Side-chain substitutions in a minibinder against a ChrR-like cupin domain

The target is a ChrR-like cupin domain-containing protein from candidate phyla bacteria.

Target sequence: MTTPVSLYVDAAARPWQERRPGVHWKVLWEEGDFKAVLMRYAPGATIPRHRHLGDEQIFVLDGSVTDDTGTCTSGNYARRPPGCIHSVTSRDGALVLAIMSGRTEPC

Starting binder sequence: GAEAFLRMYREKHPVSEEEFRAVAALFRRYVARMHALDPGQEYSPPTYRIMYEFARRRYLEARR

Predicted starting complex, target first:
């Protein structure tokens, strides 16, 4: 048995993966159903309407993201509770830390 | 890359020199913003298209 220790991740060493046109991410940490990812939106990028089956918390590091109910700008936080339905756009691009569980499904 | 995308786009889509010059300039700024986070990254043609079409929308909006 080992004592739990902190996990430190060199984000620059993790690869960007294109999830869809204009949206890339890199996985910082993943365990079971939970993930921490950096998401990058190109200016004008959109994630189509979807339902969150789990919880998602975001912190915007640069730029902004917008859905039907509001805009989250740099330095700010938003939460997508289970059952949340939305589409997400970024007019000027964004870098976002996302902590999430579960899946999303198209709707 | 970005310049290859611009050449291909222009060959396939009629656009005035004035519009192309202005939109391409904004497009290059968008690509540069992306590169600030990941220098030298190449993007898929659909990713470049999103940025170009968004730049074009903003160009047209500014001329109303």
């Amino acid at each position: 048995m080992t004592t739990p220790v902190s996990l430190y991740v060199d984000a620059a060493a993790r690869p960007w993966q294109e999830r869809r046109p204009g949206v890339h991410w890199k996985v910082l940490w993943e365990e079971g159903d939970f993930k921490a990812v950096l998401m990058r939106y190109a200016p004008g990028a959109t994630i189509p309407r979807h339902r969150h089956l789990g919880d998602e918390q975001i912190f915007v590091l640069d730029g902004s993201v917008t859905d039907d109910t509001g805009t989250c700008t740099s330095g700010n936080y938003a939460r997508r509770p289970p059952g949340c339905i939305h589409s997400v756009t970024s007019r000027d691009g964004a870098l976002v830390l996302a902590i999430m569980s579960g899946r999303t499904e198209p709707c | 890359g970005a310049e290859a995308f611009l050449r291909m786009y222009r060959e396939k889509h009629p656009v005035s020199e004035e519009e192309f010059r202005a939109v391409a300039a904004l497009f290059r700024r968008y690509v540069a913003r992306m590169h600030a986070l990941d220098p030298g990254q190449e993007y898929s043609p659909p990713t470049y298209r999103i940025m170009y079409e968004f730049a074009r929308r903003r160009y047209l909006e500014a001329r109303r």

All structures and outcomes described here are computed predictions, and none has been tested by experiment.

The first variant is E61R, in the binder's third helix, where the glutamate grazes the target's R91. The predicted effect on binding, judged against the starting design, is a reduction. The model finds no reliable placement for this binder, perhaps because the substitution brings one positive charge close to another. E61 stays.

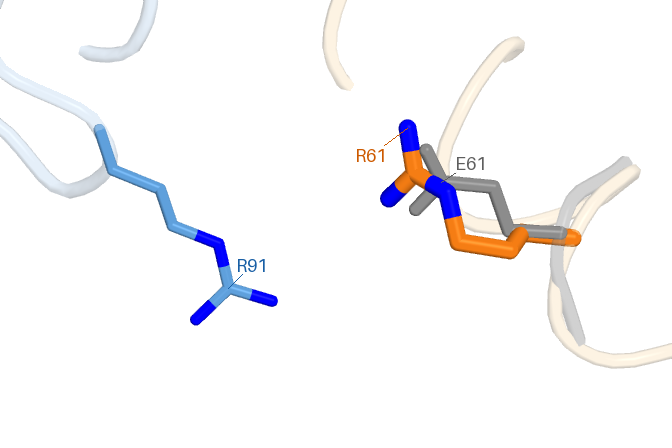
E61R near the target's R91, with the old side chain in gray, the new one in orange and target residues in blue. Each close-up shows one of several predicted models, with close polar atoms joined by dashes; the discussion ignores those that don't recur across predictions.

Y43R replaces a tyrosine in the binder's loop that rests against the target's H24. This form is predicted to grip the target less tightly, and its docking becomes uncertain. An aromatic contact is given up, and the nearby R40 of the target may repel the new arginine. Y43 is retained.

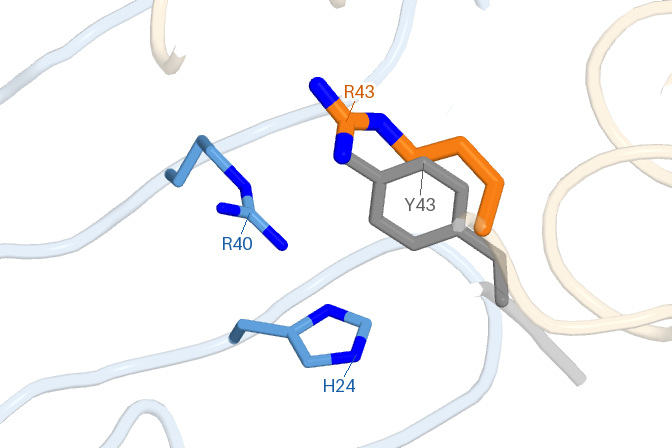
Y43R with the target's H24 and R40.

P46I changes the proline at the start of the binder's third helix, which lies against the target's P21. The computed consequence for complex formation is a large loss, with no dependable binding arrangement. Proline suits the first turn of a helix and offers a compact surface, and branched isoleucine probably fills neither role as well. The proline stays.

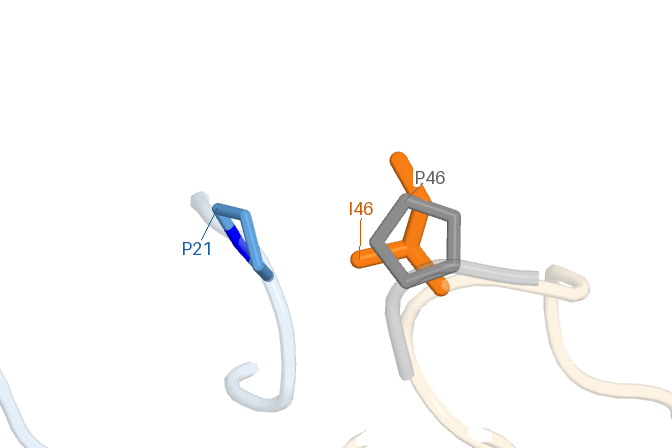
P46I beside the target's P21.

F54H alters a third-helix residue that contacts the target's P43, G44 and R91. The predicted affinity exceeds that of the starting design. Histidine keeps these contacts and adds a hydrogen bond to the backbone of R91, while the binder's R58 also settles against R91. The likely advantage is a ring that remains flat but now has a polar edge. This variant becomes the best design so far.

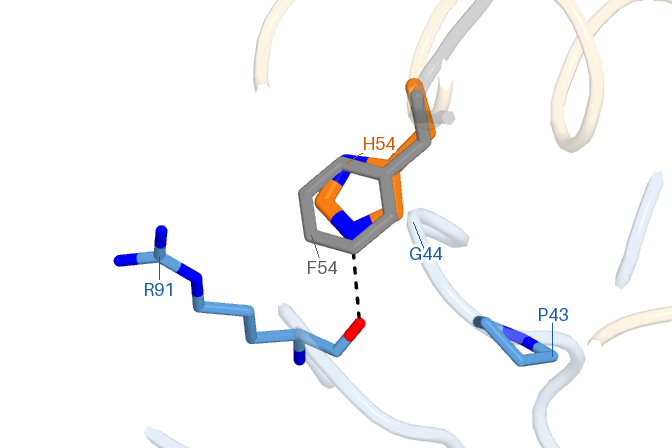
F54H with the target's P43, G44 and R91.

Q41P falls in the binder's loop, at a glutamine with no lasting contact with the target. Introducing it decreases the predicted affinity. Proline makes no lasting contact either, but its neighbors shift. The binder's R33, L37 and D38 gain contacts with the target's G93, D62 and W16, respectively, while Y43 leaves the target's H24 and E61 loses a salt bridge to the target's R91. A stiffer loop may seat the binder less well, and the substitution is dropped.

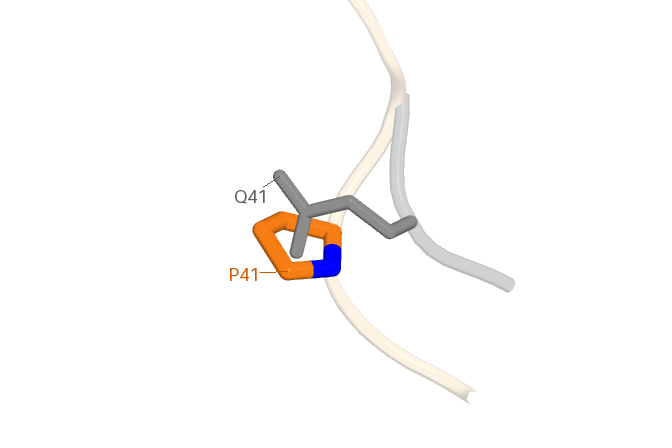
Q41P, with no target residue close enough to be drawn.

H54I replaces the binder's histidine that touches the target's P43, G44 and R91 and bonds to the R91 backbone. Given this substitution, the model expects greatly diminished binding and cannot place the binder with confidence. Isoleucine lacks both the hydrogen-bonding group and the flat ring. Since phenylalanine also docks here without that bond, shape probably matters as well as polarity. H54 remains.

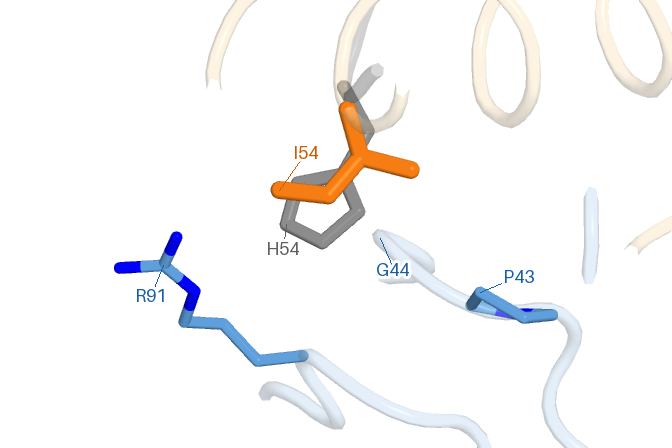
H54I with the target's P43, G44 and R91.

Y30F removes the hydroxyl from a tyrosine in the binder's second helix that leans on the target's P43. Its predicted effect on binding, judged against the best design so far, is roughly neutral. Phenylalanine meets P43 too, suggesting that the ring does the work and the hydroxyl adds little. The design keeps Y30.

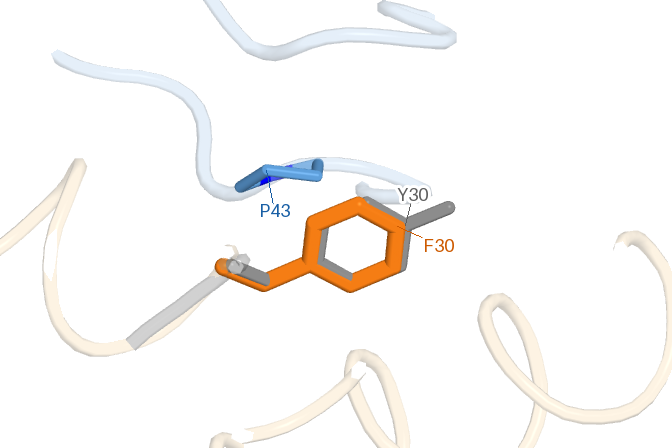
Y30F beside the target's P43.

R33Q, also in the second helix, replaces an arginine that forms a salt bridge with the target's D62 and a hydrogen bond with the backbone of D92. This form is predicted to grip the target about as tightly. Glutamine gives up the salt bridge but preserves the backbone bond, so the charge appears dispensable. With nothing gained, R33 stays.

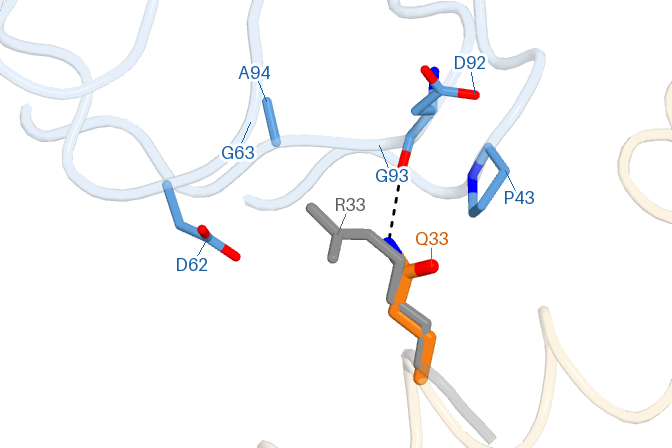
R33Q with target residues including D62, D92 and G93.

P46Y puts an aromatic ring in place of the binder's proline that meets the target's P21. For complex formation, the prediction is a large loss. Tyrosine still touches P21; elsewhere, the binder's R33 gains a bond to the target's G93 backbone and E61 loses its salt bridge to R91. Taken with the isoleucine variant, this suggests that contact alone is insufficient and that proline's small size or backbone restraint matters. P46 is kept.

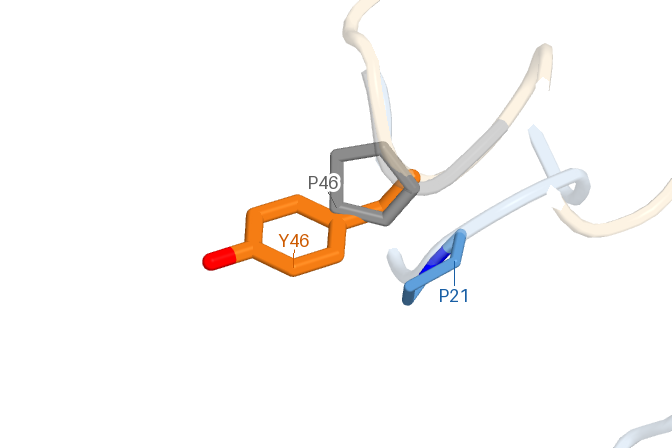
P46Y beside the target's P21.

D38G removes a side chain just after the binder's second helix, where the aspartate lies against the target's W16. The computed affinity exceeds that of the best design so far. The glycine backbone forms a hydrogen bond with the target's R40. The binder's R33 gains contact with P43 and a bond to the G93 backbone, and M34 reaches H24, although Y43 leaves H24 and E61 no longer pairs with R91. Glycine's flexibility plausibly lets the end of the helix settle more favorably. D38G is carried forward alongside F54H.

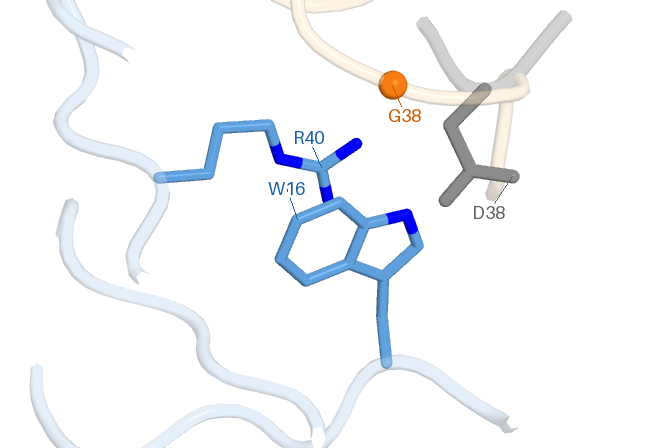
D38G with the target's W16 and R40.

Y30R exchanges the binder's ring on the target's P43 for a long, charged side chain. Introducing it lowers the predicted affinity. Arginine still reaches P43, so a missing contact is not the explanation. Tyrosine and phenylalanine perform alike here, which suggests that a rigid aromatic face fits the proline better than a flexible chain. Y30 stays.

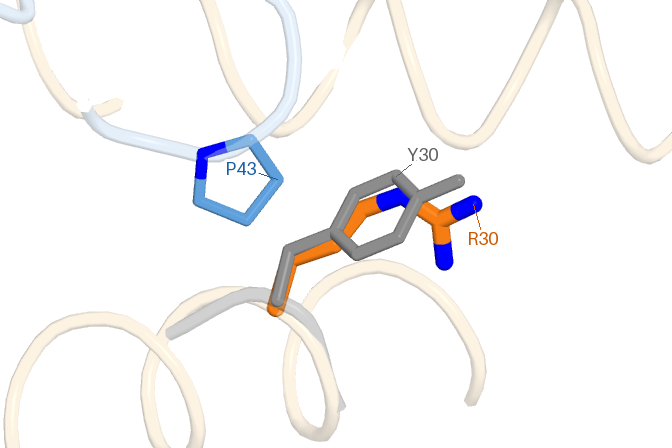
Y30R beside the target's P43.

M51K changes a methionine in the binder's third helix that covers the target's A42 and P43. Given this substitution, the model expects sharply diminished binding and settles on no trustworthy complex. Lysine is similar in length, but it probably has to bury a charge against nonpolar residues that cannot compensate for the loss of water. M51 is retained.

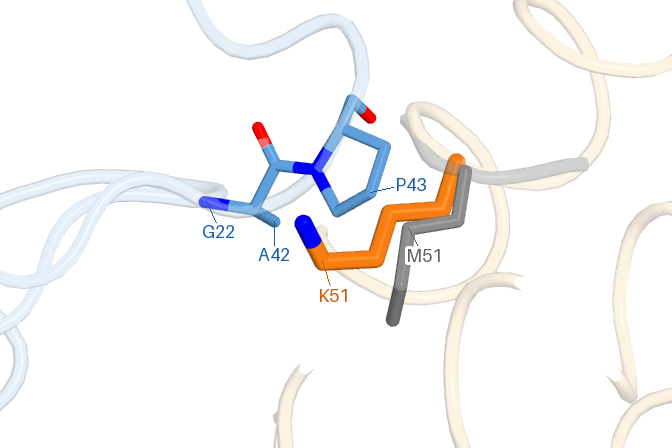
M51K with the target's G22, A42 and P43, the variant superimposed on the earlier design's pose.

I50V shortens a third-helix side chain that touches the target's P21 and G44. The predicted effect, judged against the best design so far, is an improvement. Valine keeps both contacts and also meets the target's A45, while the binder's M34 loses touch with H24. A smaller nonpolar group probably lets the helix sit closer to these target loops. I50V joins F54H and D38G.

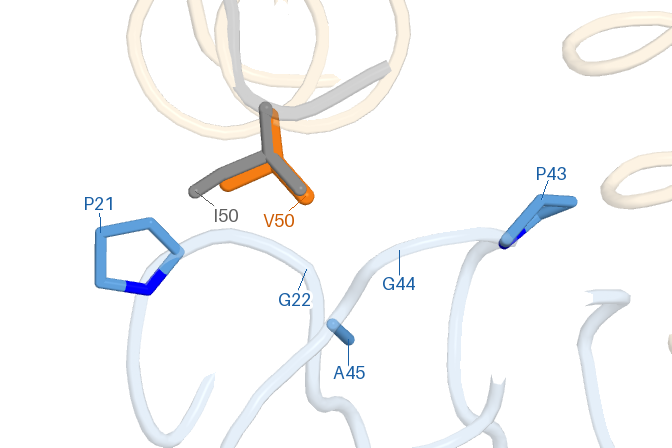
I50V with target residues including P21, G44 and A45.

L37F enlarges the leucine at the end of the binder's second helix, which nestles among the target's R40, D62, G93 and A94. This form is predicted to grip the target less tightly. Phenylalanine retains those contacts and extends to L95. Meanwhile the binder's R33 moves from the target's P43 toward D92, and M34 takes up contact with P43. The added bulk may nudge the helix out of its preferred seat, and L37 is kept.

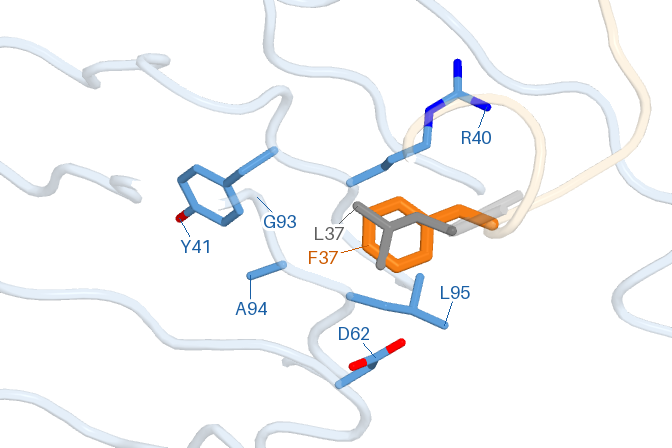
L37F with the target's R40, Y41, D62, G93, A94 and L95.

E61A trims the binder's glutamate in the third helix, which at this stage has no persistent partner on the target. The computed consequence for complex formation is essentially no difference. Alanine has no steady partner either. The negative charge thus seems unnecessary in this design, and the earlier result with arginine more likely reflects an unwelcome positive charge. E61 is left in place.

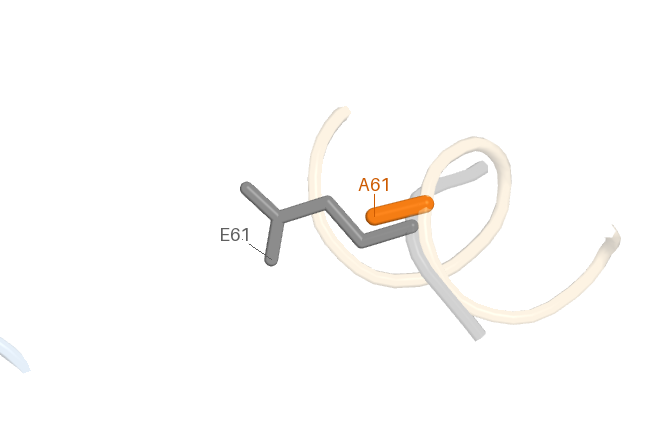
E61A, with no target residue near enough to be shown.

S44R replaces a serine in the binder's loop that forms a hydrogen bond with the target's E18. The predicted affinity trails that of the best design so far. Arginine makes a salt bridge with E18, the binder's G38 gains a backbone bond to the target's W16, and T47 meets H24. These contacts do not explain the decline. One possibility is that serine, just ahead of the third helix, helps cap it in a way arginine cannot. S44 stays.

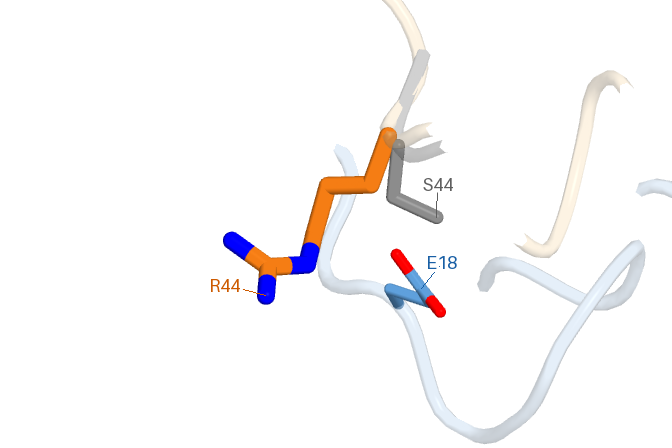
S44R beside the target's E18.

L37P substitutes proline for the binder's leucine that contacts the target's R40, D62, G93 and A94. Introducing it decreases the predicted affinity. Proline loses those contacts and only skims W16. The binder's R33 gives up its contact with P43 and its bond to G93, and new contacts made by R33, M34 and Y43 apparently do not compensate. Proline probably both vacates the site and distorts the helix end, so the substitution is not kept.

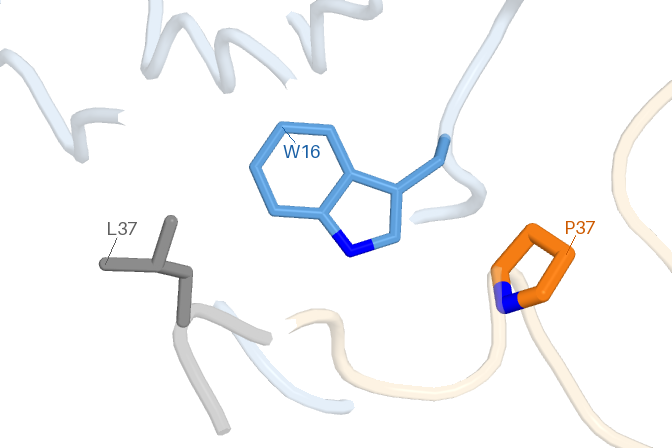
L37P near the target's W16, with the old binder superimposed on the new pose.

The best design overall carries D38G+I50V+F54H. It is predicted to bind far better than the starting design, and its interface is modelled with confidence.

Final binder sequence: GAEAFLRMYREKHPVSEEEFRAVAALFRRYVARMHALGPGQEYSPPTYRVMYEHARRRYLEARR

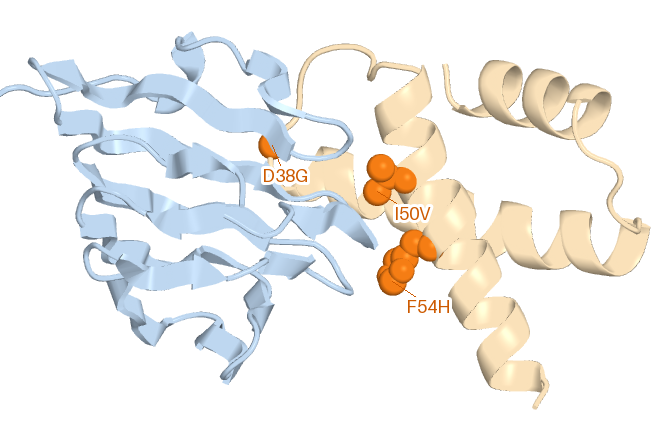
The whole final complex, with the target in pale blue, the binder in pale orange and the side chains that differ from the start as orange spheres.

The predictions favor a binder that covers the target's P21 and its A42 to A45 stretch with closely fitting, uncharged side chains. On the binder, that means an aromatic ring at 30, proline at 46, a small nonpolar residue such as valine at 50, and methionine at 51. Histidine is preferred at 54, where it combines a flat ring with a hydrogen bond to the target's R91 backbone. Near the target's R40, the model favors leucine at binder position 37 and glycine at 38.

Polar contacts surround this core. Binder position 33 bonds to the target's D92 backbone through either arginine or glutamine, and a short serine at 44 suits the target's E18. The binder's M34, T47 and R58 also contribute contacts, though none was varied.

The predictions disfavor new positive charges at binder positions 30, 43, 44, 51 and 61, proline at 37 or 41, extra bulk at 37 or 46, and isoleucine in place of the ring at 54. Throughout, the modelled interface rewards good fit more consistently than added contacts or salt bridges.